Substitutions in a nanobody directed at a Haloferax Tat pathway signal protein

A loop leucine, flanked by aromatic and charged side chains, marks the site addressed here on the target, a Tat pathway signal protein from Haloferax. The binder is a nanobody (VHH). All structures and outcomes below are computed predictions, and none has been checked by experiment.

Target sequence, possibly one domain of the protein: MNRRHFLASTGAIATTAIAGCSALSNFGKKLNVTIINRDQERRFVWLELLRKNADELDEATVFDGEIQIPAASDTEASVVKRDDIAESRPYVVRIDILNVRRRIAPYHFYPDCVGEDGPEERLYIDISTADDGRTHVDFNQNGC

Starting nanobody: EVQLVESGGGLVQAGGSLRLSCVASGITENFWHMAWYRQPPGNERDWVATIRHDIIIYADSVKGRFTVSRDNAKNTLYLQMNSLEPEDTATYYCWDRWNEIWGQGTLVTVSS

Folding the sequences together gives this model.
Amino acid sequence: MNRRHFLASTGAIATTAIAGCSALSNFGKKLNVTIINRDQERRFVWLELLRKNADELDEATVFDGEIQIPAASDTEASVVKRDDIAESRPYVVRIDILNVRRRIAPYHFYPDCVGEDGPEERLYIDISTADDGRTHVDFNQNGC
Amino acid sequence: EVQLVESGGGLVQAGGSLRLSCVASGITENFWHMAWYRQPPGNERDWVATIRHDIIIYADSVKGRFTVSRDNAKNTLYLQMNSLEPEDTATYYCWDRWNEIWGQGTLVTVSS
Repeated sequence: MNRRHFLASTGAIATTAIAGCSALSNFGKKLNVTIINRDQERRFVWLELLRKNADELDEATVFDGEIQIPAASDTEASVVKRDDIAESRPYVVRIDILNVRRRIAPYHFYPDCVGEDGPEERLYIDISTADDGRTHVDFNQNGC
Repeated sequence: EVQLVESGGGLVQAGGSLRLSCVASGITENFWHMAWYRQPPGNERDWVATIRHDIIIYADSVKGRFTVSRDNAKNTLYLQMNSLEPEDTATYYCWDRWNEIWGQGTLVTVSS
């Protein structure tokens, strides 16, 4: 059976394929974010999620907002979660830690838990300060 | 080239008030990403407050006593300091977060 013959046969099949193509790309899956603060100082994070290939920068913004992360204790990091923050799509992730002088390079997020049976995406943003006093941000994604 | 000049420091009694100014000169677009830091004698610079667009955040030690404001027409950032304490004694610096430029600083001394 040739796929071209099948597509030429009816508009109903084309309608189903159109809905399937756009809807099935992310299967309604969401992006979840976990921010980990290992510093014994409160951090004020400005998080931005920007769609890739947007026509205008203002229209690219899917999420922007301040997230405050409490100081770590002596024994454990502080963790804040923002579930269902956006659709599971490629983003440029920008972080600005408002009480830190260091500029953080953007992270290019790509969903890597593809398919409808995989787990939802979780982006980990891990804040720590090195021995030289410089604040670092490490980005990780959950395993699939 | 952007330059930042702080002013308004001086000697003040505990419980008093001061207003610091940070004037930008040179090529600058906006005061959208600015901060105040302070350096107590013999110590590292400590964060005081940040302004980013319409968000203003404060260090816990100054929240409720210090207020940041800006006048974009004059390219001036302000720090209103009320209920000053001896531990507020420091050289105060403005920091342009966008251009990564410090001002020269202005000394504030709070006597008991």

Numbering is sequential along each chain, rather than by an antibody scheme. The leucine is target L98, in a loop that continues through R101 and R103, while the target's strands contribute aromatic F44 and W46 and acidic E48, D64, E66 and D96. At the start, nanobody CDR2 covers the leucine and the aromatic residues, and CDR3 meets the loop. Each trial makes substitutions in the parent, the best nanobody so far.

Trial 1. With T50N and R52K in CDR2 and W95Y in CDR3, the variant comes out far behind in the prediction. In the parent, T50 hydrogen-bonds to the backbone of target L98, R52 forms salt bridges with target E48 and D96, and W95 lies against target R101. The variant cannot be placed reliably on the target, so its contacts cannot show which substitution is responsible. The parent is retained.

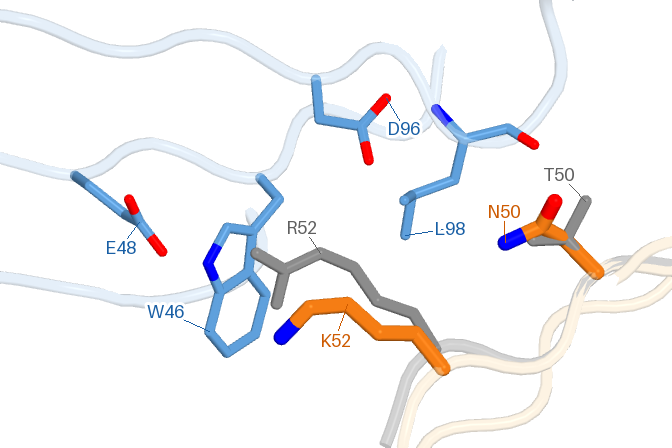
R52K and T50N superimposed on the parent's pose, with old side chains in gray, new ones in orange and target W46, E48, D96 and L98 in blue. Dashes in these pictures mark polar contacts in a single prediction; the discussion ignores those that don't recur across predictions.

Trial 2. The CDR2 substitutions R52Y, I55K and I57L come out behind and are discarded. Y52 keeps the contact with target W46 and L98 but, being neutral, loses the salt bridges. K55 touches target E66 as well as W46, and L57 covers target F44 and L98 as isoleucine does. Nanobody T50 also stops packing against the target leucine. No single change is isolated as the cause.

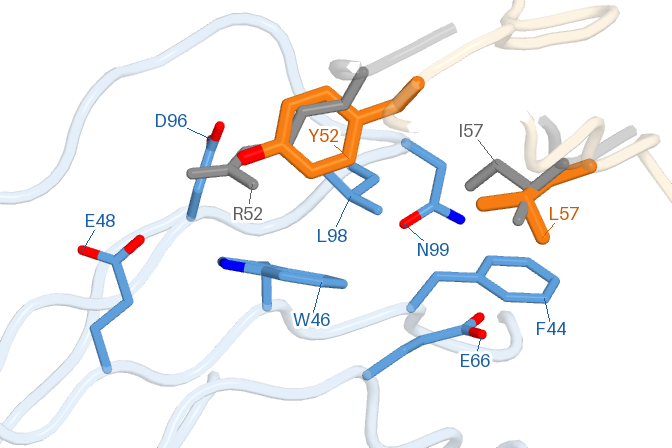
R52Y and I57L beside target F44, W46, E48, D96 and L98.

Trial 3. I57R and Y58Q, both in CDR2, come out level with the parent, which stays. R57 remains against target F44 and exchanges contact with target L98 for a salt bridge to target E66, possibly an even trade. Q58 gives up only a glancing contact with target F44.

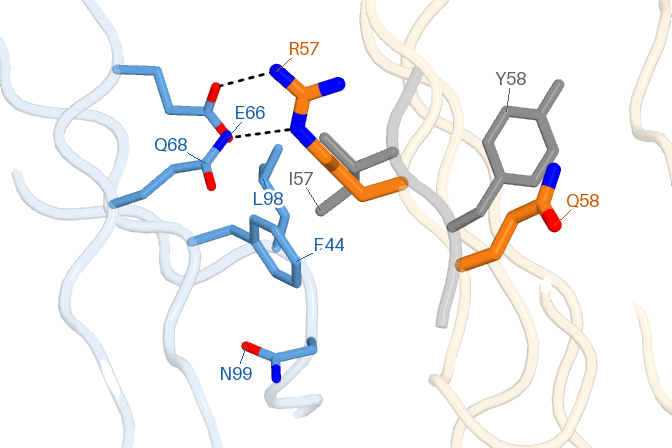
I57R and Y58Q near target F44, E66 and L98.

Trial 4. Pairing R52Y in CDR2 with W98Y in CDR3 puts the variant ahead in the prediction. Y52 rests against target W46, D96 and L98, without the arginine's salt bridges. Nanobody Y98 keeps the hydrogen bond to target R103, which uses its backbone and so needs no particular side chain. The tyrosine at position 52 may suit its largely nonpolar surroundings, but it also appears in the unfavorable trial 2, and the contacts do not clearly explain the gain. Both substitutions are carried forward.

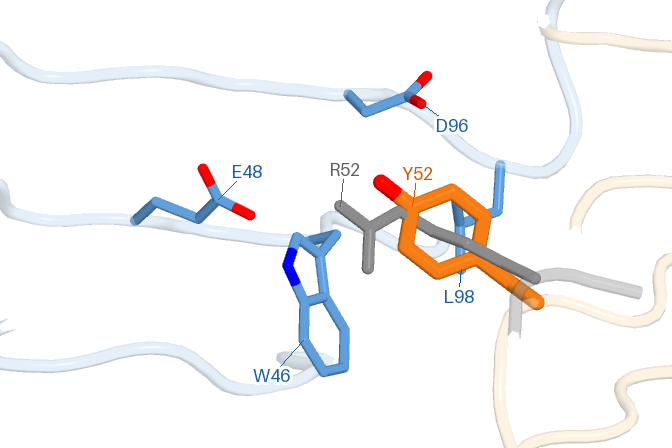
R52Y with target W46, E48, D96 and L98.

Trial 5. H33I in CDR1 and I57P in CDR2 leave the prediction about even and are not adopted. I33 grazes target D96, whereas the histidine has no stable partner. P57 preserves the packing against target F44 and L98, suggesting that a compact nonpolar ring can stand in for isoleucine.

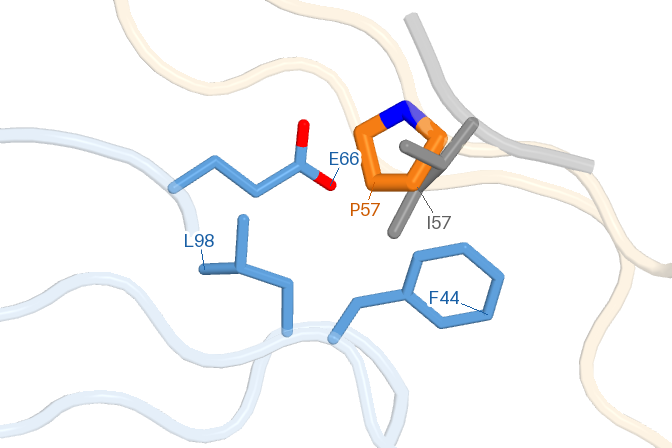
I57P next to target F44, E66 and L98.

Trial 6. I57R, now with N99S in CDR3, again comes out level, and the parent is unchanged. The arginine once more leaves target L98 and pairs with target E66. Nanobody S99 loses a marginal contact with target R103 that apparently contributes little.

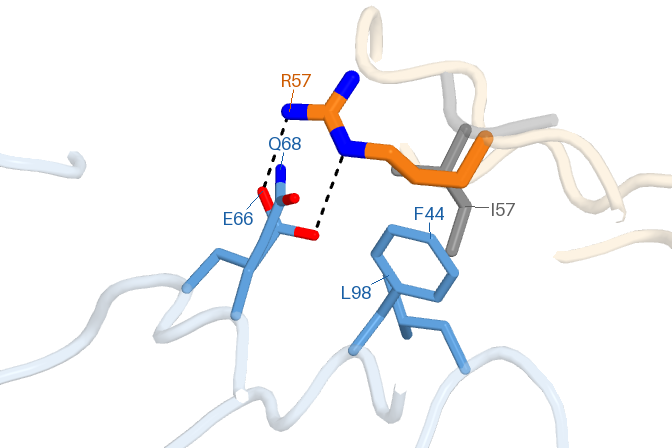
I57R among target F44, E66, Q68 and L98.

Trial 7. A variant carrying T50S in CDR2 and R97Y in CDR3 falls behind and is dropped. S50 retains the hydroxyl and its hydrogen bond to the backbone of target L98. In the parent, R97 forms a salt bridge with target D96 and hydrogen-bonds to the backbone of target I97 and V100. Y97 instead bonds to the backbone of target L98 and leans on target V100 and R101. The salt bridge from nanobody E100 to target R103 also disappears. Loss of the positive charge at position 97 is a plausible cause.

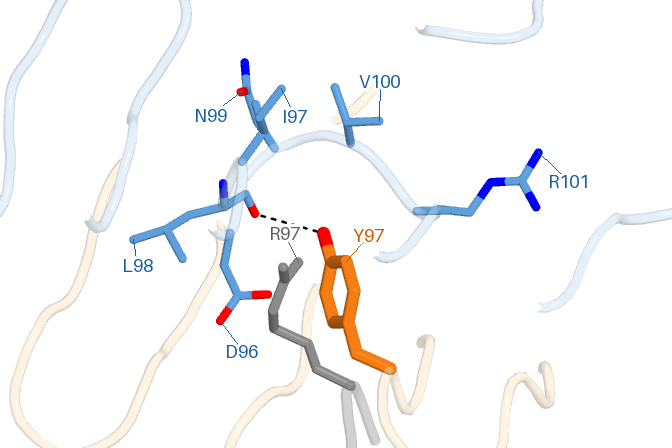
R97Y along target D96, I97, L98, V100 and R101.

Trial 8. Y52A and Y58H in CDR2, with E100D in CDR3, come out about even, so the parent stands. A52 leaves target W46 and D96 and only brushes target L98, H58 stays peripheral, and the shorter D100 no longer pairs with target R103. Neighbors may compensate for the missing ring: nanobody T50 and I55 gain contact with target L98, and nanobody H53 hydrogen-bonds to target D96.

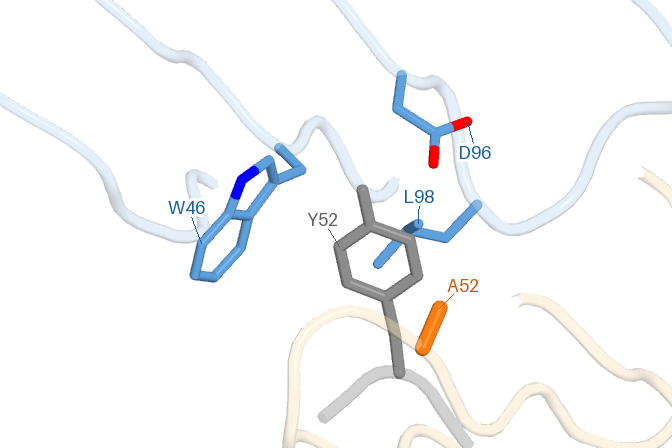
Y52A facing target W46, D96 and L98.

Trial 9. The prediction is also level for I57A with E100Q, and neither is kept. A57 still reaches target F44 but not target L98, where nanobody W47 and T50 gain contacts. Neutral Q100 cannot form the salt bridge to target R103. Together with trial 8, this suggests that the bridge is dispensable.

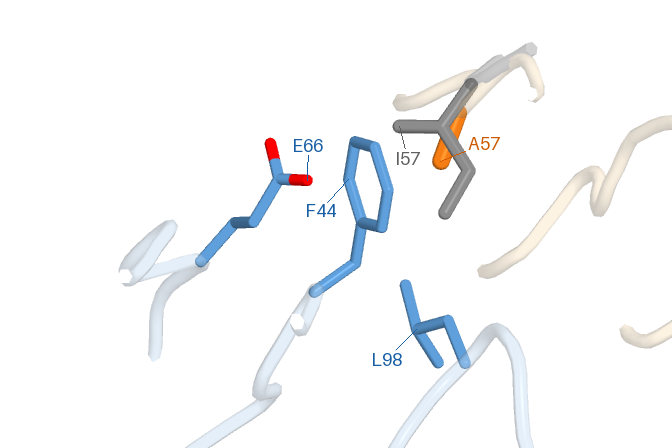
I57A beside target F44, E66 and L98.

Trial 10. Y52M, R97M and E100Q together come out far behind and are rejected. No dependable binding arrangement is predicted, so the new contacts are unknown. Since E100Q and removal of the Y52 ring are tolerated in earlier combinations, suspicion falls on R97M. Methionine can neither balance the charge of target D96 nor donate side-chain hydrogen bonds to the target backbone.

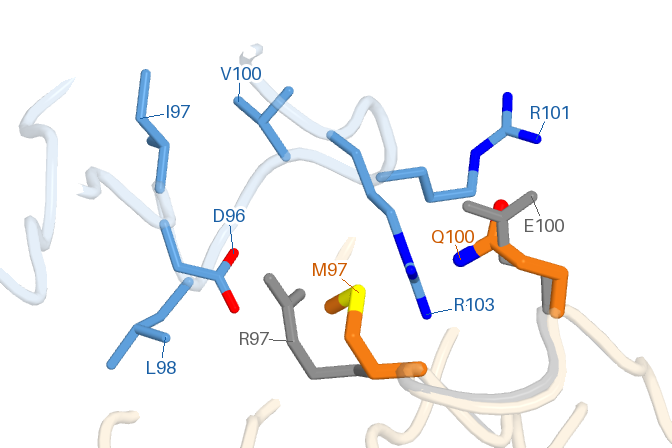
R97M and E100Q superimposed on the parent's pose, with target D96, I97, V100 and R103.

Trial 11. Combining Y52H, I55F and R97P leaves the variant behind the parent, which is retained. H52 still lies against target W46 and L98, and F55 adds target L98 to the isoleucine's contacts. P97, however, loses the salt bridge to target D96 and the bonds to the target backbone, and merely skims target R103. Framework R45 also sits close to target R101, a potentially repulsive pairing. The result again points to position 97 without isolating it.

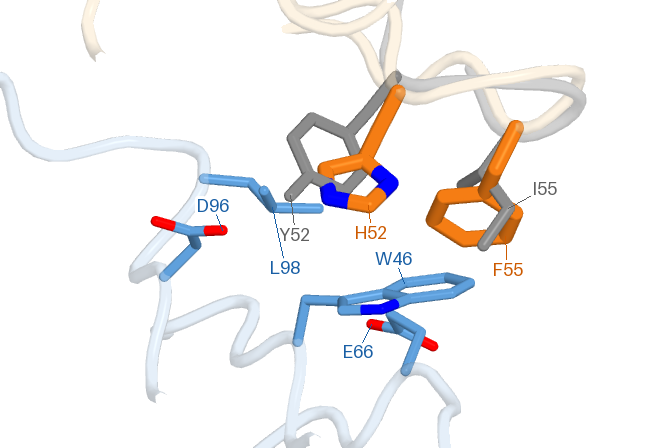
Y52H and I55F with target W46, E66, D96 and L98.

Trial 12. With T50K and I57V, the design comes out far behind and is set aside. The parent's T50 bonds to the backbone of target L98 and its I57 covers target F44 and L98, but the variant has no reliable placement for comparison. Position 57 accepts arginine, proline and alanine elsewhere, so the likelier problem is a long, charged lysine crowded against the target loop.

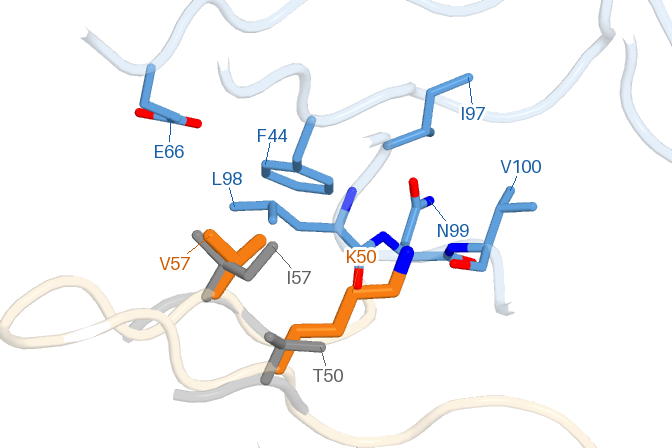
I57V and T50K superimposed on the parent's pose, near target F44, L98 and N99.

Trial 13. T50I, Y52F and Y98H finish level in the prediction and are not carried forward. I50 replaces the threonine's hydrogen bond with packing against target L98 and N99, so a nonpolar side chain of similar branched shape appears acceptable. F52 keeps target W46 and L98 but loses target D96, and H98 preserves its backbone hydrogen bond to target R103.

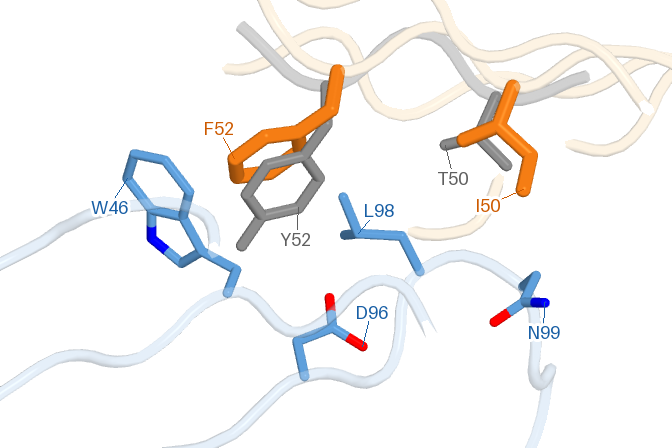
Y52F and T50I beside target W46, D96, L98 and N99.

Trial 14. The CDR3 pair W95Q and E100D comes out behind, leaving the parent in place. Tryptophan offers target R101 a broad aromatic face, a favorable partner for arginine, whereas Q95 scarcely reaches it. D100 loses the salt bridge to target R103, and framework R45 again approaches the like-charged target R101. Because E100D is tolerated in trial 8, the missing tryptophan is the more probable cause.

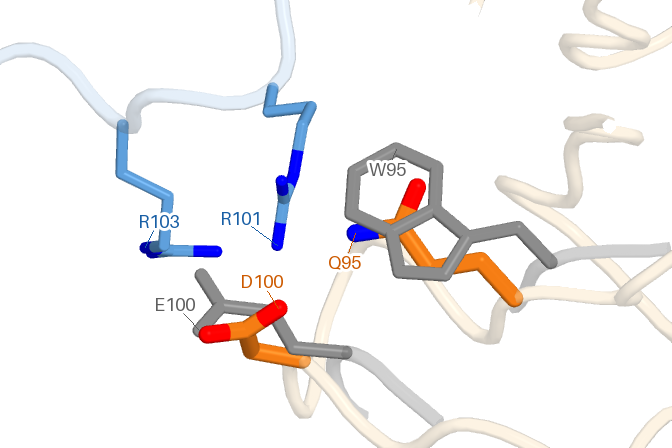
W95Q and E100D opposite target R101 and R103.

Trial 15. H53R and I57P in CDR2, with R97K in CDR3, come out ahead, and the variant becomes the parent. R53 keeps the histidine's contact with target W46 and adds salt bridges to target E48 and D64. P57 maintains the packing against target F44 and L98. K97 preserves the salt bridge to target D96 and the bonds to the backbone of target I97 and V100, while its packing shifts from target L98 to R101 and R103. Elsewhere, nanobody H33 gains a hydrogen bond to target D96, and nanobody Y98 loses its bond to target R103. The new charge pairing at position 53 may explain the gain, although the substitutions are not tested separately.

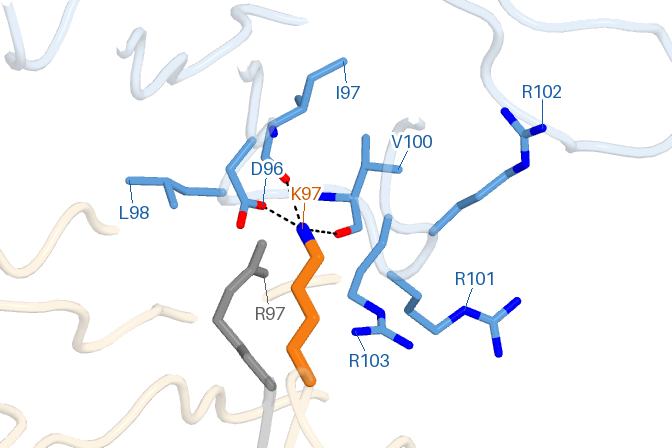
R97K with target D96, I97, V100, R101 and R103.

Trial 16. D54S in CDR2 and Y98N in CDR3 come out level, and the parent is kept. Position 54 has no lasting target contact with either side chain, and position 98 only grazes target R103 in both designs. The hydrogen bond from nanobody H33 to target D96 is lost at no evident cost.

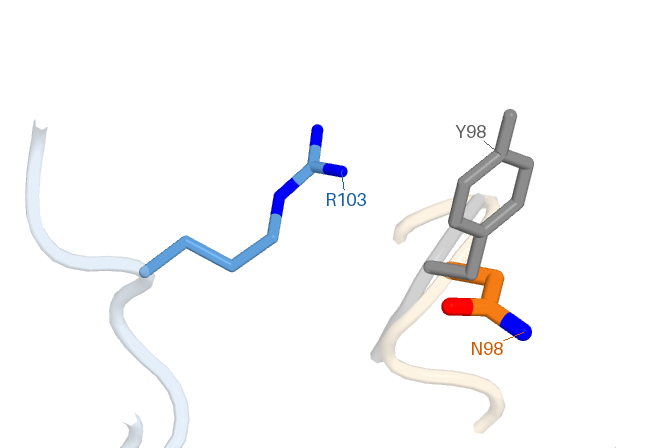
Y98N near target R103.

The best design overall is that of trial 15. It carries R52Y, H53R, I57P, R97K and W98Y, comes out far ahead of the starting nanobody in the prediction, and has a confidently modelled interface.

Final nanobody: EVQLVESGGGLVQAGGSLRLSCVASGITENFWHMAWYRQPPGNERDWVATIYRDIIPYADSVKGRFTVSRDNAKNTLYLQMNSLEPEDTATYYCWDKYNEIWGQGTLVTVSS

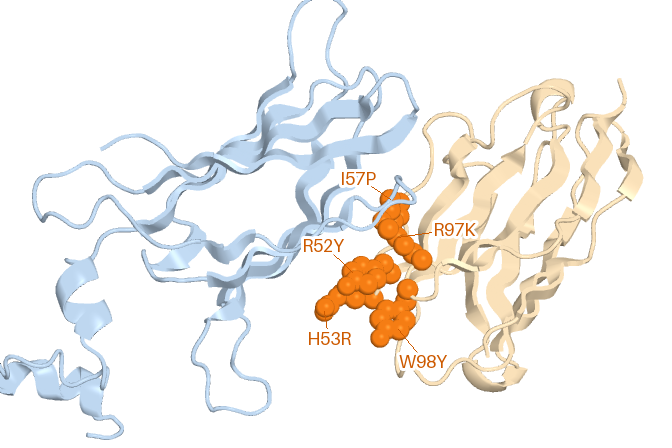
The whole final complex, with the target in pale blue, the nanobody in pale orange and side chains that differ from the start as orange spheres.

Against this target, the predictions favor a positively charged hydrogen-bond donor, lysine or arginine, at nanobody position 97, where it engages target D96 and the adjoining backbone. They also favor aromatic packing around target R101, supplied by nanobody W95 with framework Y37 and W102. In CDR2, the preferred combination has a compact, branched residue at position 50 beside target L98, tyrosine at 52 and isoleucine at 55 over target W46 and L98, and arginine at 53 reaching target E48 and D64. Nanobody W47 and P57 cover target F44.

Nanobody positions 57, 98 and 100 appear permissive, and position 52 tolerates phenylalanine or alanine in the combinations tried. The changes to avoid, each inferred from variants with several substitutions, are an uncharged residue at 97, lysine and perhaps asparagine at 50, and replacement of the tryptophan at 95.